Student: The target is a DUF4150 domain-containing protein from a Myxococcales bacterium, and the chain used here may be just one domain of it.
Target sequence: MPGYLLNKAASVMCSHGATAMPTAVSTRVKIDGQPAVLQPGSWTVSGCPSQPPPNGPGMDTSGTFSSGSTRVKIEGKPVLLADSQSTAAATGTPLTISNAGQTKVKGV
Starting binder, a 72-residue minibinder: QNMMDIMMQLANVVSPEDFEKGPVEFPMSRKEMRQAIRMLKRQIKKAEKAGDKRKARVFRAMLKNVEKELNS

The two are predicted to dock like this:
């Protein structure tokens, strides 16, 4: 999957279908009309249906990305890519990016 | 994809104000910086000939940032 740069219009969910919202977006730079999404910081996951112990591994409440662009930085921070690696707490499963919010710019 | 392709793609989707005020960085070797400067100068001339003031302004902001980094 190509690594499109993420903007705030991106659709991101945990592996269980709960919406994930970024906490680190640029306040100065927009990509295709929406703030660029930056790698550092937690994502907030709301409404995860995964069950708490003992019936499941717990509900996803947050997520982090462990990779971002090496070629575009904004405010000293990498911009997230649609193929960036991530992990949600508490399940340890990745966040799913169904679109980046734009399809005009991709990078590594 | 090389850095010049990314810079050209990005220029189509960002506003000049974002580049003039926000620190958008393209980590590059010094050789890549020289290549980017040549490419940006060509793109500025092309955009000016086409009357595309927005794109020319974005490329000028990129050029200024790369030249500053190369000369620092």
The structures and binding effects discussed here all come from computer predictions; none has been measured. Trial 1 makes two replacements in the binder's first helix, Q9→R + V13→D. Q9 packs against the target's V105 and its side chain hydrogen-bonds to the backbone of the target's K106. V13 packs against the target's D32, K104 and V105, and pairs backbone to backbone with D32. Tell me plainly whether this pair helps or harms the binder's binding.

Tutor: It harms it, according to the prediction, so the starting design stays the incumbent. The model no longer places either new side chain with confidence. A likely reason is charge: R9 arrives near the target's K104 and K106, and D13 puts an acid beside the target's D32. The two changes come together, so neither can be blamed alone.

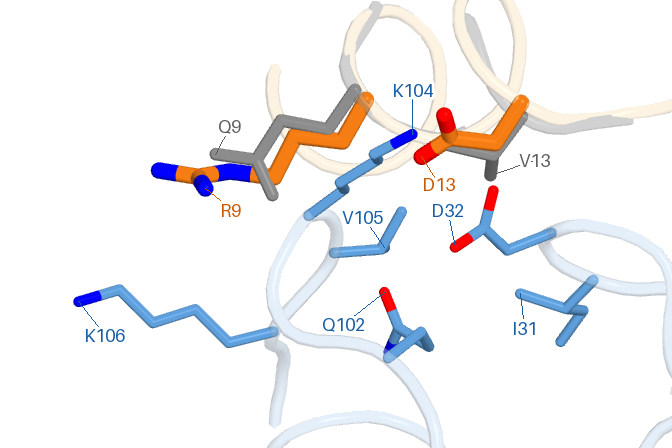
Binder replacements Q9→R and V13→D, laid onto the earlier design's pose, near target residues I31, D32, Q102, K104, V105 and K106; old side chains are gray, new ones orange and the target's residues blue. Each close-up shows one of several predicted models, with close polar atoms joined by dashes; the text follows the consensus of the predictions, so the two can differ.

Student: Trial 2 moves to the binder's short strand with V24→Q + E25→R. V24 packs on the target's V29 and I74, while E25 pairs backbone to backbone with the target's K73. Does the double replacement disrupt the binder's association with the target?

Tutor: Yes, association is predicted to be disrupted, and the incumbent is unchanged. Neither new residue settles into a trustworthy position. Q24 offers a polar side chain where a greasy one met V29 and I74, and R25 brings positive charge close to K73. Either could plausibly hurt; the trial can't separate them.

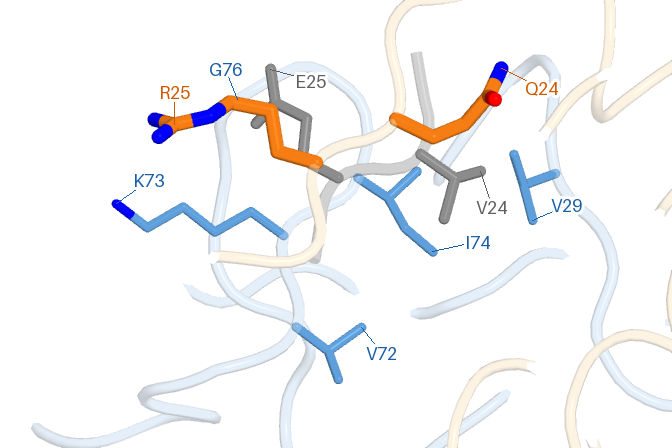
Binder replacements V24→Q and E25→R near target residues V29, V72, K73, I74 and G76.

Student: Trial 3 pairs V13→T in the first helix with F26→D in the strand. V13 has the contacts with D32, K104 and V105 described before, and F26 packs on the target's V72. Quick question: does this make the binder bind the target better?

Tutor: No, it is predicted to bind worse, and the incumbent stands. The model gives no dependable placement for T13 or D26. Both replacements trade a greasy side chain for a more polar one, and D26 goes further by setting a charge against greasy V72. That is the probable cost, though its split between the two positions is unknown.

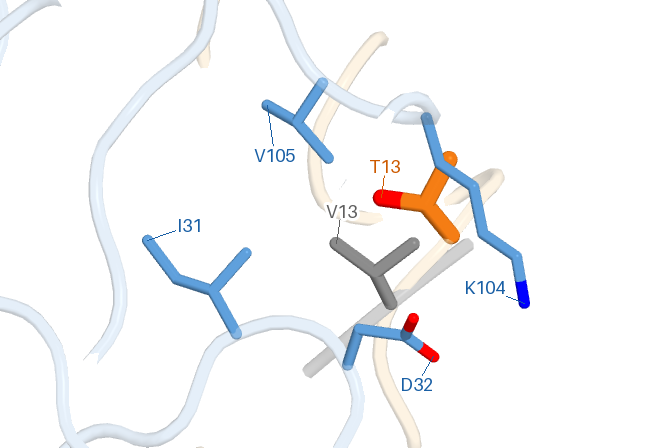
Binder replacement V13→T near target residues I31, D32, K104 and V105.

Student: Trial 4 is D18→I + E25→Q. D18, in the second helix, only grazes the target's R28, V29 and K30. E25 has its backbone pairing with K73. Plainly, does binding gain or suffer?

Tutor: It suffers, by the model's estimate, and the incumbent is kept. Neither I18 nor Q25 is positioned reliably. Both replacements remove a negative charge from a binder facing R28, K30 and K73, all positive, so lost charge attraction is a reasonable inference for the pair.

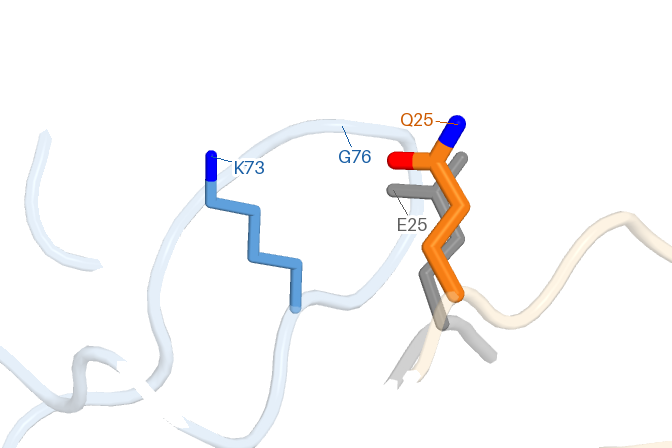
Binder replacement E25→Q, laid onto the earlier design's pose, near target residues K73 and G76.

Student: Trial 5 is Q1→M + L10→T. Q1 sits in the loop at the start of the chain, where its backbone hydrogen-bonds to the target's R71. L10, in the first helix, packs on the target's I31 and V105. Is association with the target disrupted?

Tutor: Yes, the prediction has it disrupted, and the incumbent does not change. Confidence in the placement of both residues is lost. T10 is smaller and more polar than leucine, so it probably fills the space against I31 and V105 less well. What M1 contributes can't be told from this pair.

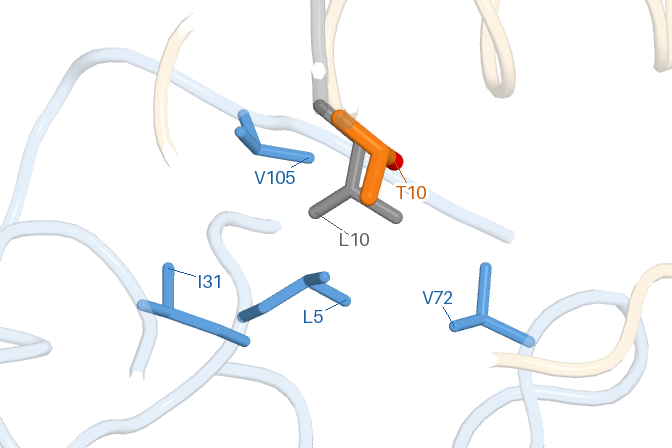
Binder replacement L10→T near target residues L5, I31, V72 and V105.

Student: Trial 6 returns to Q9, this time with Q9→S + K21→L. Q9 still packs on V105 and bonds to the backbone of K106. K21, in the second helix, has only slight contact with the target's R28. Does the binder bind better for it?

Tutor: No, it is expected to bind worse, and the incumbent remains. The model commits to no position for S9 or L21. Serine is polar like glutamine but much shorter, so it may not reach what Q9 reached. The share owed to L21 is unresolved.

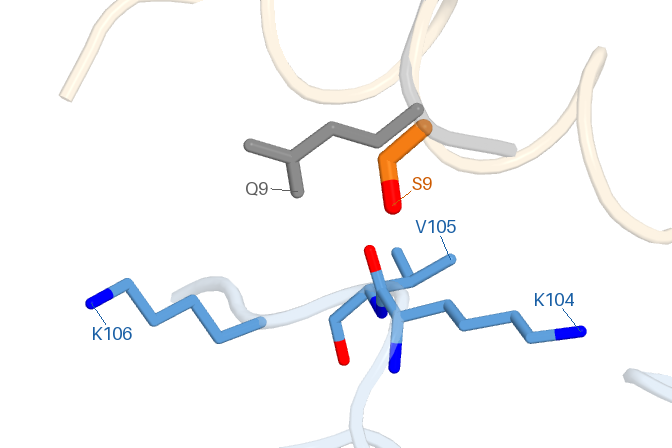
Binder replacement Q9→S, laid onto the earlier design's pose, near target residues K104, V105 and K106.

Student: Trial 7 changes two loop residues, V14→S + P27→V. V14 has marginal contact with the target's K30. P27, just after the strand, packs on the target's R71 and K73. Tell me plainly, help or harm?

Tutor: Help, the model predicts, and the design carrying both replacements becomes the incumbent. V27 keeps the packing on R71 and K73 and adds backbone hydrogen bonds with R71. Proline's backbone is limited in hydrogen bonding and valine's is not, which probably matters here. S14 has no steady contact with the target. There are small losses elsewhere, including V13's backbone pairing with D32. Since the two replacements come together, the credit stays shared.

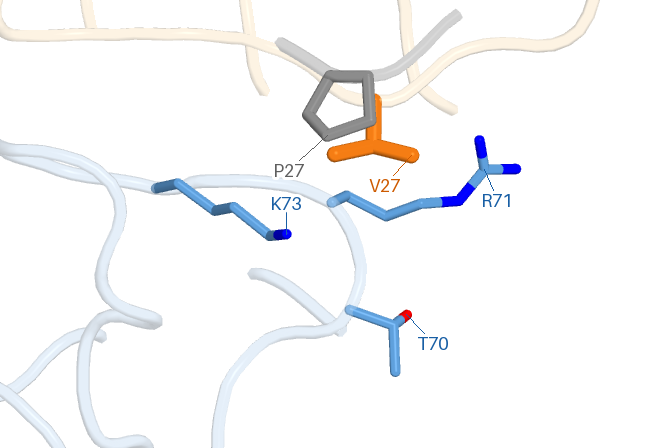
Binder replacement P27→V near target residues T70, R71 and K73.

Student: Trial 8 puts two aromatics side by side in the first helix, Q9→F + L10→F. Q9 has its V105 packing and K106 backbone bond, and L10 now packs on V105 alone. Does this disrupt association?

Tutor: Yes, disruption is the prediction, and the trial 7 design stays the incumbent. Neither phenylalanine is placed with confidence. F9 cannot make the side-chain hydrogen bond that Q9 made, and F10 is bulkier than leucine. Both are plausible faults, and neither is isolated.

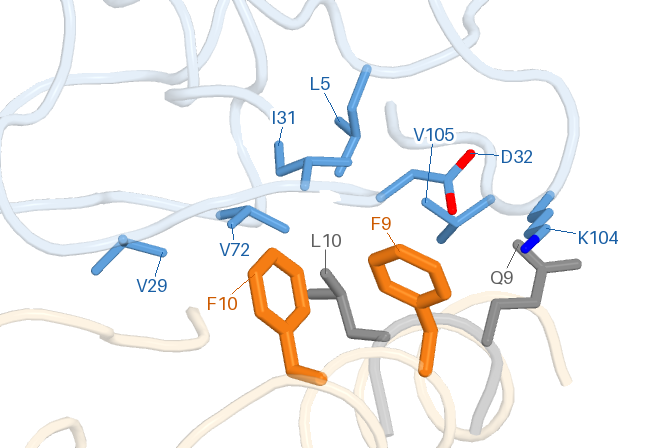
Binder replacements Q9→F and L10→F near target residues L5, V29, I31, D32, V72, K104 and V105.

Student: Trial 9 is a single replacement, V24→E. In the incumbent, V24 packs on the target's V29 from the binder's strand. Does the binder hold the target better with it?

Tutor: No, binding is predicted to be far worse, and the incumbent is retained. E24 has no reliable position in the model. With nothing else changed, the loss belongs to this position: a charged side chain seems a poor substitute for a greasy one facing V29.

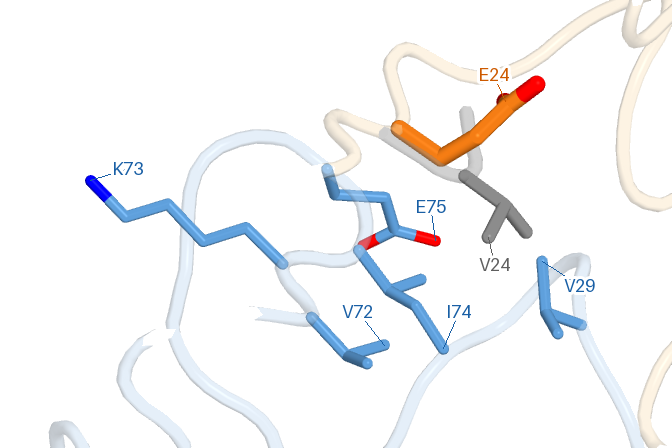
Binder replacement V24→E near target residues V29, V72, K73, I74 and E75.

Student: Trial 10 is also single, E25→D. E25 pairs backbone to backbone with the target's K73. Plainly, does it help or harm?

Tutor: Neither, really: predicted binding is about the same, so the incumbent is not replaced. D25 keeps the backbone pairing with K73. Aspartate is shorter but carries the same negative charge, which probably explains why so little changes.

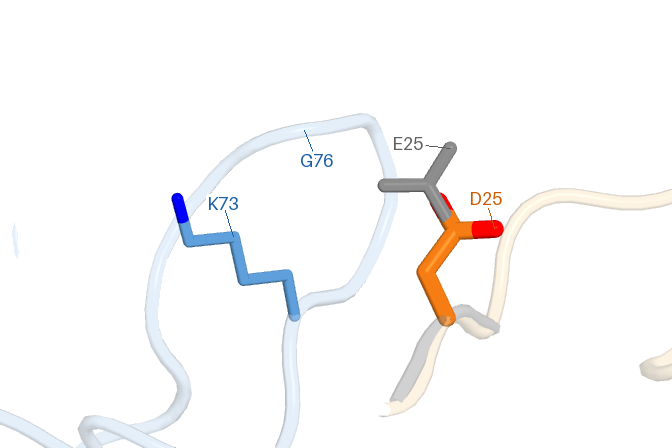
Binder replacement E25→D near target residues K73 and G76.

Student: Trial 11 is E32→N, in the binder's third helix. E32 forms a salt bridge with the target's R71. Is association disrupted by this one?

Tutor: Yes, severely, by the prediction, and the incumbent holds. N32 is not confidently placed. Asparagine is polar but uncharged, so it can't form a salt bridge with R71. As the only replacement, it ties the loss to this position.

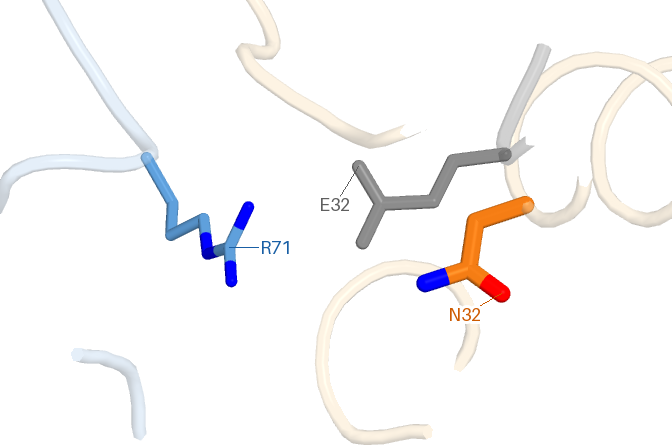
Binder replacement E32→N near target residue R71.

Student: Trial 12 keeps an acid at that position, with Q9→F + E32→D. Q9 packs on V105 and bonds to the K106 backbone; E32 has its salt bridge with R71. Does the binder do better against the target?

Tutor: No, it is modelled as binding far worse, and the incumbent stays. The placement of both residues is uncertain. F9 gives up the side-chain hydrogen bond, while D32 keeps the charge on a shorter side chain that may not reach R71 as well. The pair leaves open which matters more.

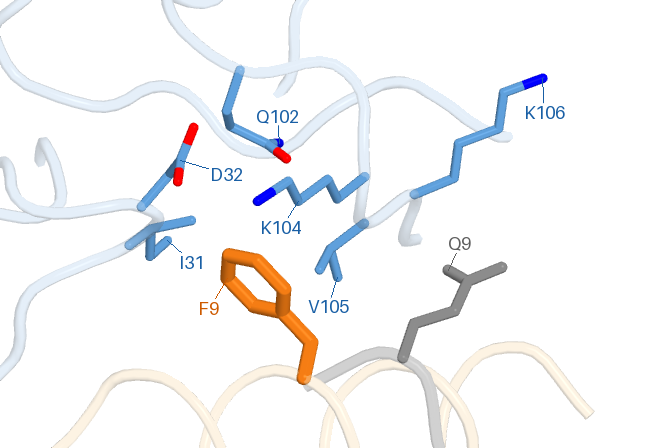
Binder replacement Q9→F near target residues I31, D32, Q102, K104, V105 and K106.

Student: Trial 13 is E25→R + M28→P. E25 pairs with K73 through its backbone, and M28, in the following loop, has only a light touch on R71. Does that help binding or harm it?

Tutor: It harms it badly, the model says, and the incumbent is unchanged. Neither residue gets a dependable position. R25 again sets positive charge near K73, a likely source of repulsion, but P28 could also be at fault.

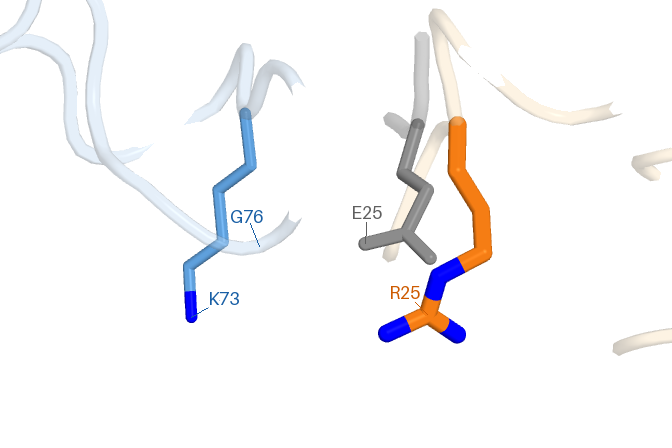
Binder replacement E25→R, laid onto the earlier design's pose, near target residues K73 and G76.

Student: Trial 14 is I6→L + V27→E. I6, in the first helix, packs on the target's G107. V27 packs on R71 and K73 and has backbone hydrogen bonds with R71. Is the association disrupted?

Tutor: No, it is strongly promoted in the prediction, and this design becomes the incumbent. E27 keeps everything V27 had and adds a salt bridge with K73, an acid meeting a base. L6 still packs on G107 and now reaches the target's V72 too. V13's backbone pairing with D32 also returns. The salt bridge is an attractive explanation, but the two replacements are never tested apart.

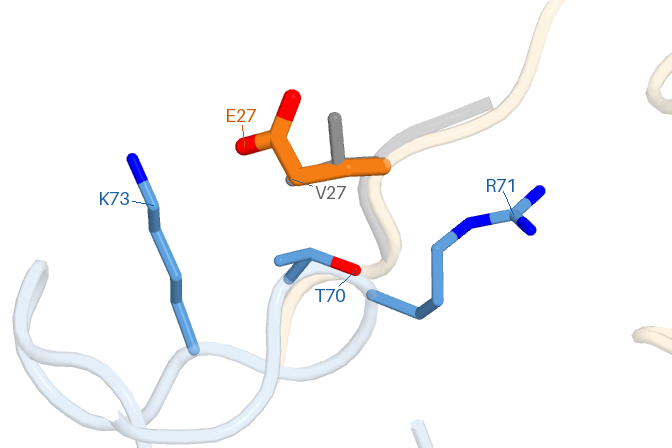
Binder replacement V27→E near target residues T70, R71 and K73.

Student: Trial 15 is P23→L alone, in the loop before the strand. P23 packs on the target's R28 and V29 and pairs backbone to backbone with E75. Does binding go up?

Tutor: Yes, predicted binding goes up, and L23 is carried forward in a new incumbent. The gain belongs to this replacement, but the contacts don't explain it: L23 keeps the same packing and the same pairing. The one listed difference, the binder's K21 coming close to the like-charged R28, should if anything be unfavorable.

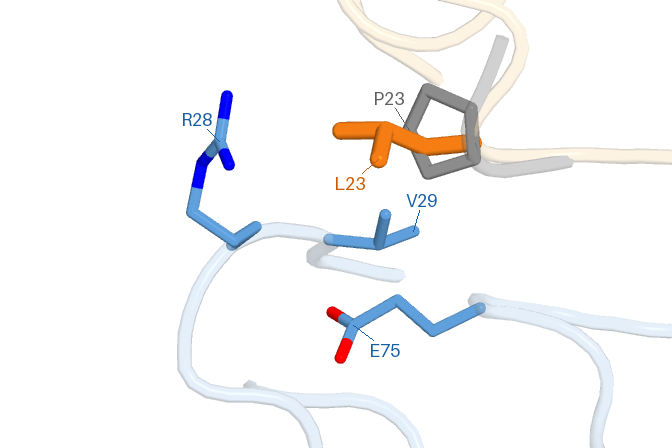
Binder replacement P23→L near target residues R28, V29 and E75.

Student: Trial 16 is V13→T + V24→A. V13 packs on D32 and K104 and pairs with D32 through the backbone; V24 packs on V29. Plainly, which way does binding go?

Tutor: Down, and by a lot, in the prediction, so the incumbent remains. Here the model shows the binder shifted on the target. T13 is left with faint contact to K30 and G33, and A24 with little more than a brush against K73. Q9 loses its bond to the K106 backbone and L10 its packing on V105. Both new side chains are less greasy than valine, which probably weakens the hold, though the blame is shared.

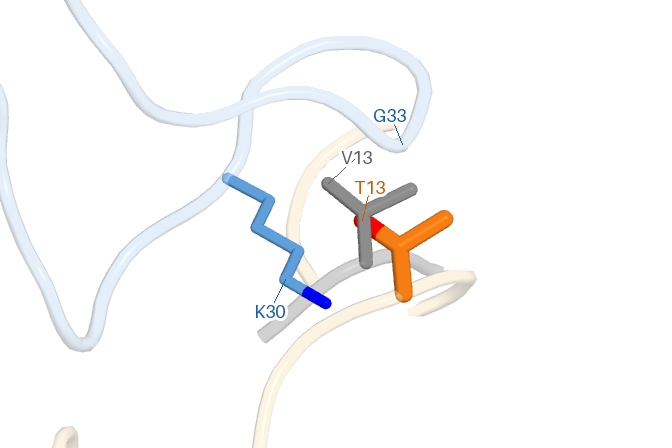
Binder replacement V13→T, with the old binder laid onto the new pose, near target residues K30 and G33.

Student: Trial 17 is Q9→V + V24→M. Q9 packs on V105 and bonds to the K106 backbone, and V24 packs on V29. Does this pair disrupt association?

Tutor: Yes, heavily, as modelled, and the incumbent is kept. Neither residue is placed convincingly. V9 can't make a side-chain hydrogen bond, a probable loss. M24 is still greasy, so polarity can't be its problem; whether its different size and shape hurts is not isolated.

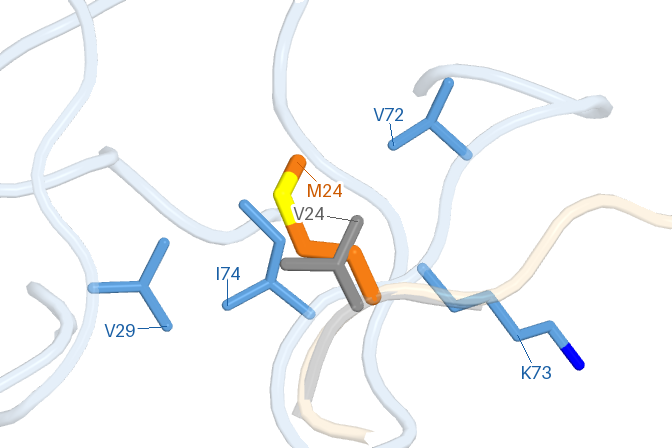
Binder replacement V24→M, laid onto the earlier design's pose, near target residues V29, V72, K73 and I74.

Student: Trial 18 is Q35→R in the third helix. Q35 has no steady contact with the target. Does the replacement make the binder bind better?

Tutor: No, predicted binding stays about the same, and the incumbent stands. R35 makes no steady contact either, so the added charge seems to have little to act on.

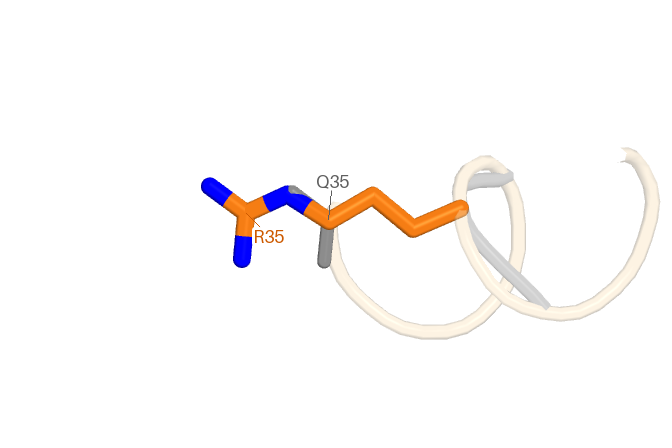
Binder replacement Q35→R, with no target residue close enough to be drawn.

Student: Trial 19 is L10→Y + D18→I. L10 packs on V105, and D18 now packs on V29. Help or harm?

Tutor: Great harm, by the prediction, and the incumbent is not displaced. Y10 and I18 both lack a confident position. Tyrosine is larger and more polar than leucine, and I18 gives up a negative charge near a positive stretch of the target. Either may contribute.

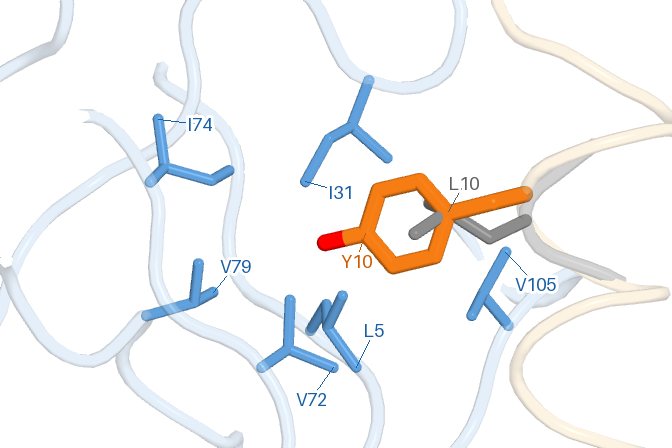
Binder replacement L10→Y, laid onto the earlier design's pose, near target residues L5, I31, V72, I74, V79 and V105.

Student: So which design is the overall best, and how does it differ from the start?

Tutor: It is the trial 15 design, predicted to bind far better than the start. It carries I6→L, V14→S, P23→L and, at position 27, proline changed to valine and then to glutamate.
Best design: QNMMDLMMQLANVSSPEDFEKGLVEFEMSRKEMRQAIRMLKRQIKKAEKAGDKRKARVFRAMLKNVEKELNS

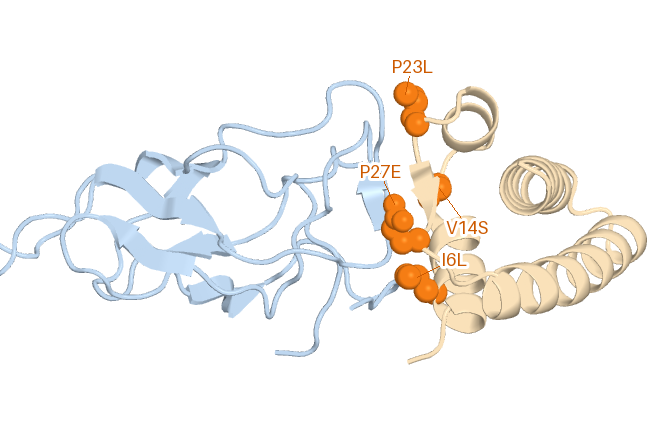
The whole final complex, with the target in pale blue, the binder in pale orange and the side chains that differ from the start as orange spheres.

Student: What, then, does this target want from a binder?

Tutor: The predictions favor a greasy strand flanked by acids. At binder position 24, valine against the target's V29 is the best choice tried: glutamate alone is very costly, and glutamine, alanine and methionine all fail in company. F26 packs on V72, and its one replacement, an aspartate, fails alongside another change.

Around the target's R71 and K73, the predictions favor negative charge. E32 bridges R71, and losing its charge alone is very damaging. E27 bridges K73 in a design that improves greatly, though L6 arrives with it. Position 25 accepts either acid, while arginine and glutamine appear only in losing pairs.

On the first helix, keep Q9 for its packing on V105 and its bond to the K106 backbone; arginine, serine, phenylalanine and valine all lose there, always with a partner. Keep leucine at 10, where threonine, phenylalanine and tyrosine fare no better, and valine at 13, where aspartate and threonine lose, again always in pairs. Leucine at 23 is a gain on its own, for reasons the contacts don't show.

What the predictions advise against is polar or charged side chains in the greasy contacts, and positive charge beside K73. Position 35, away from the target, matters little in the one replacement tried.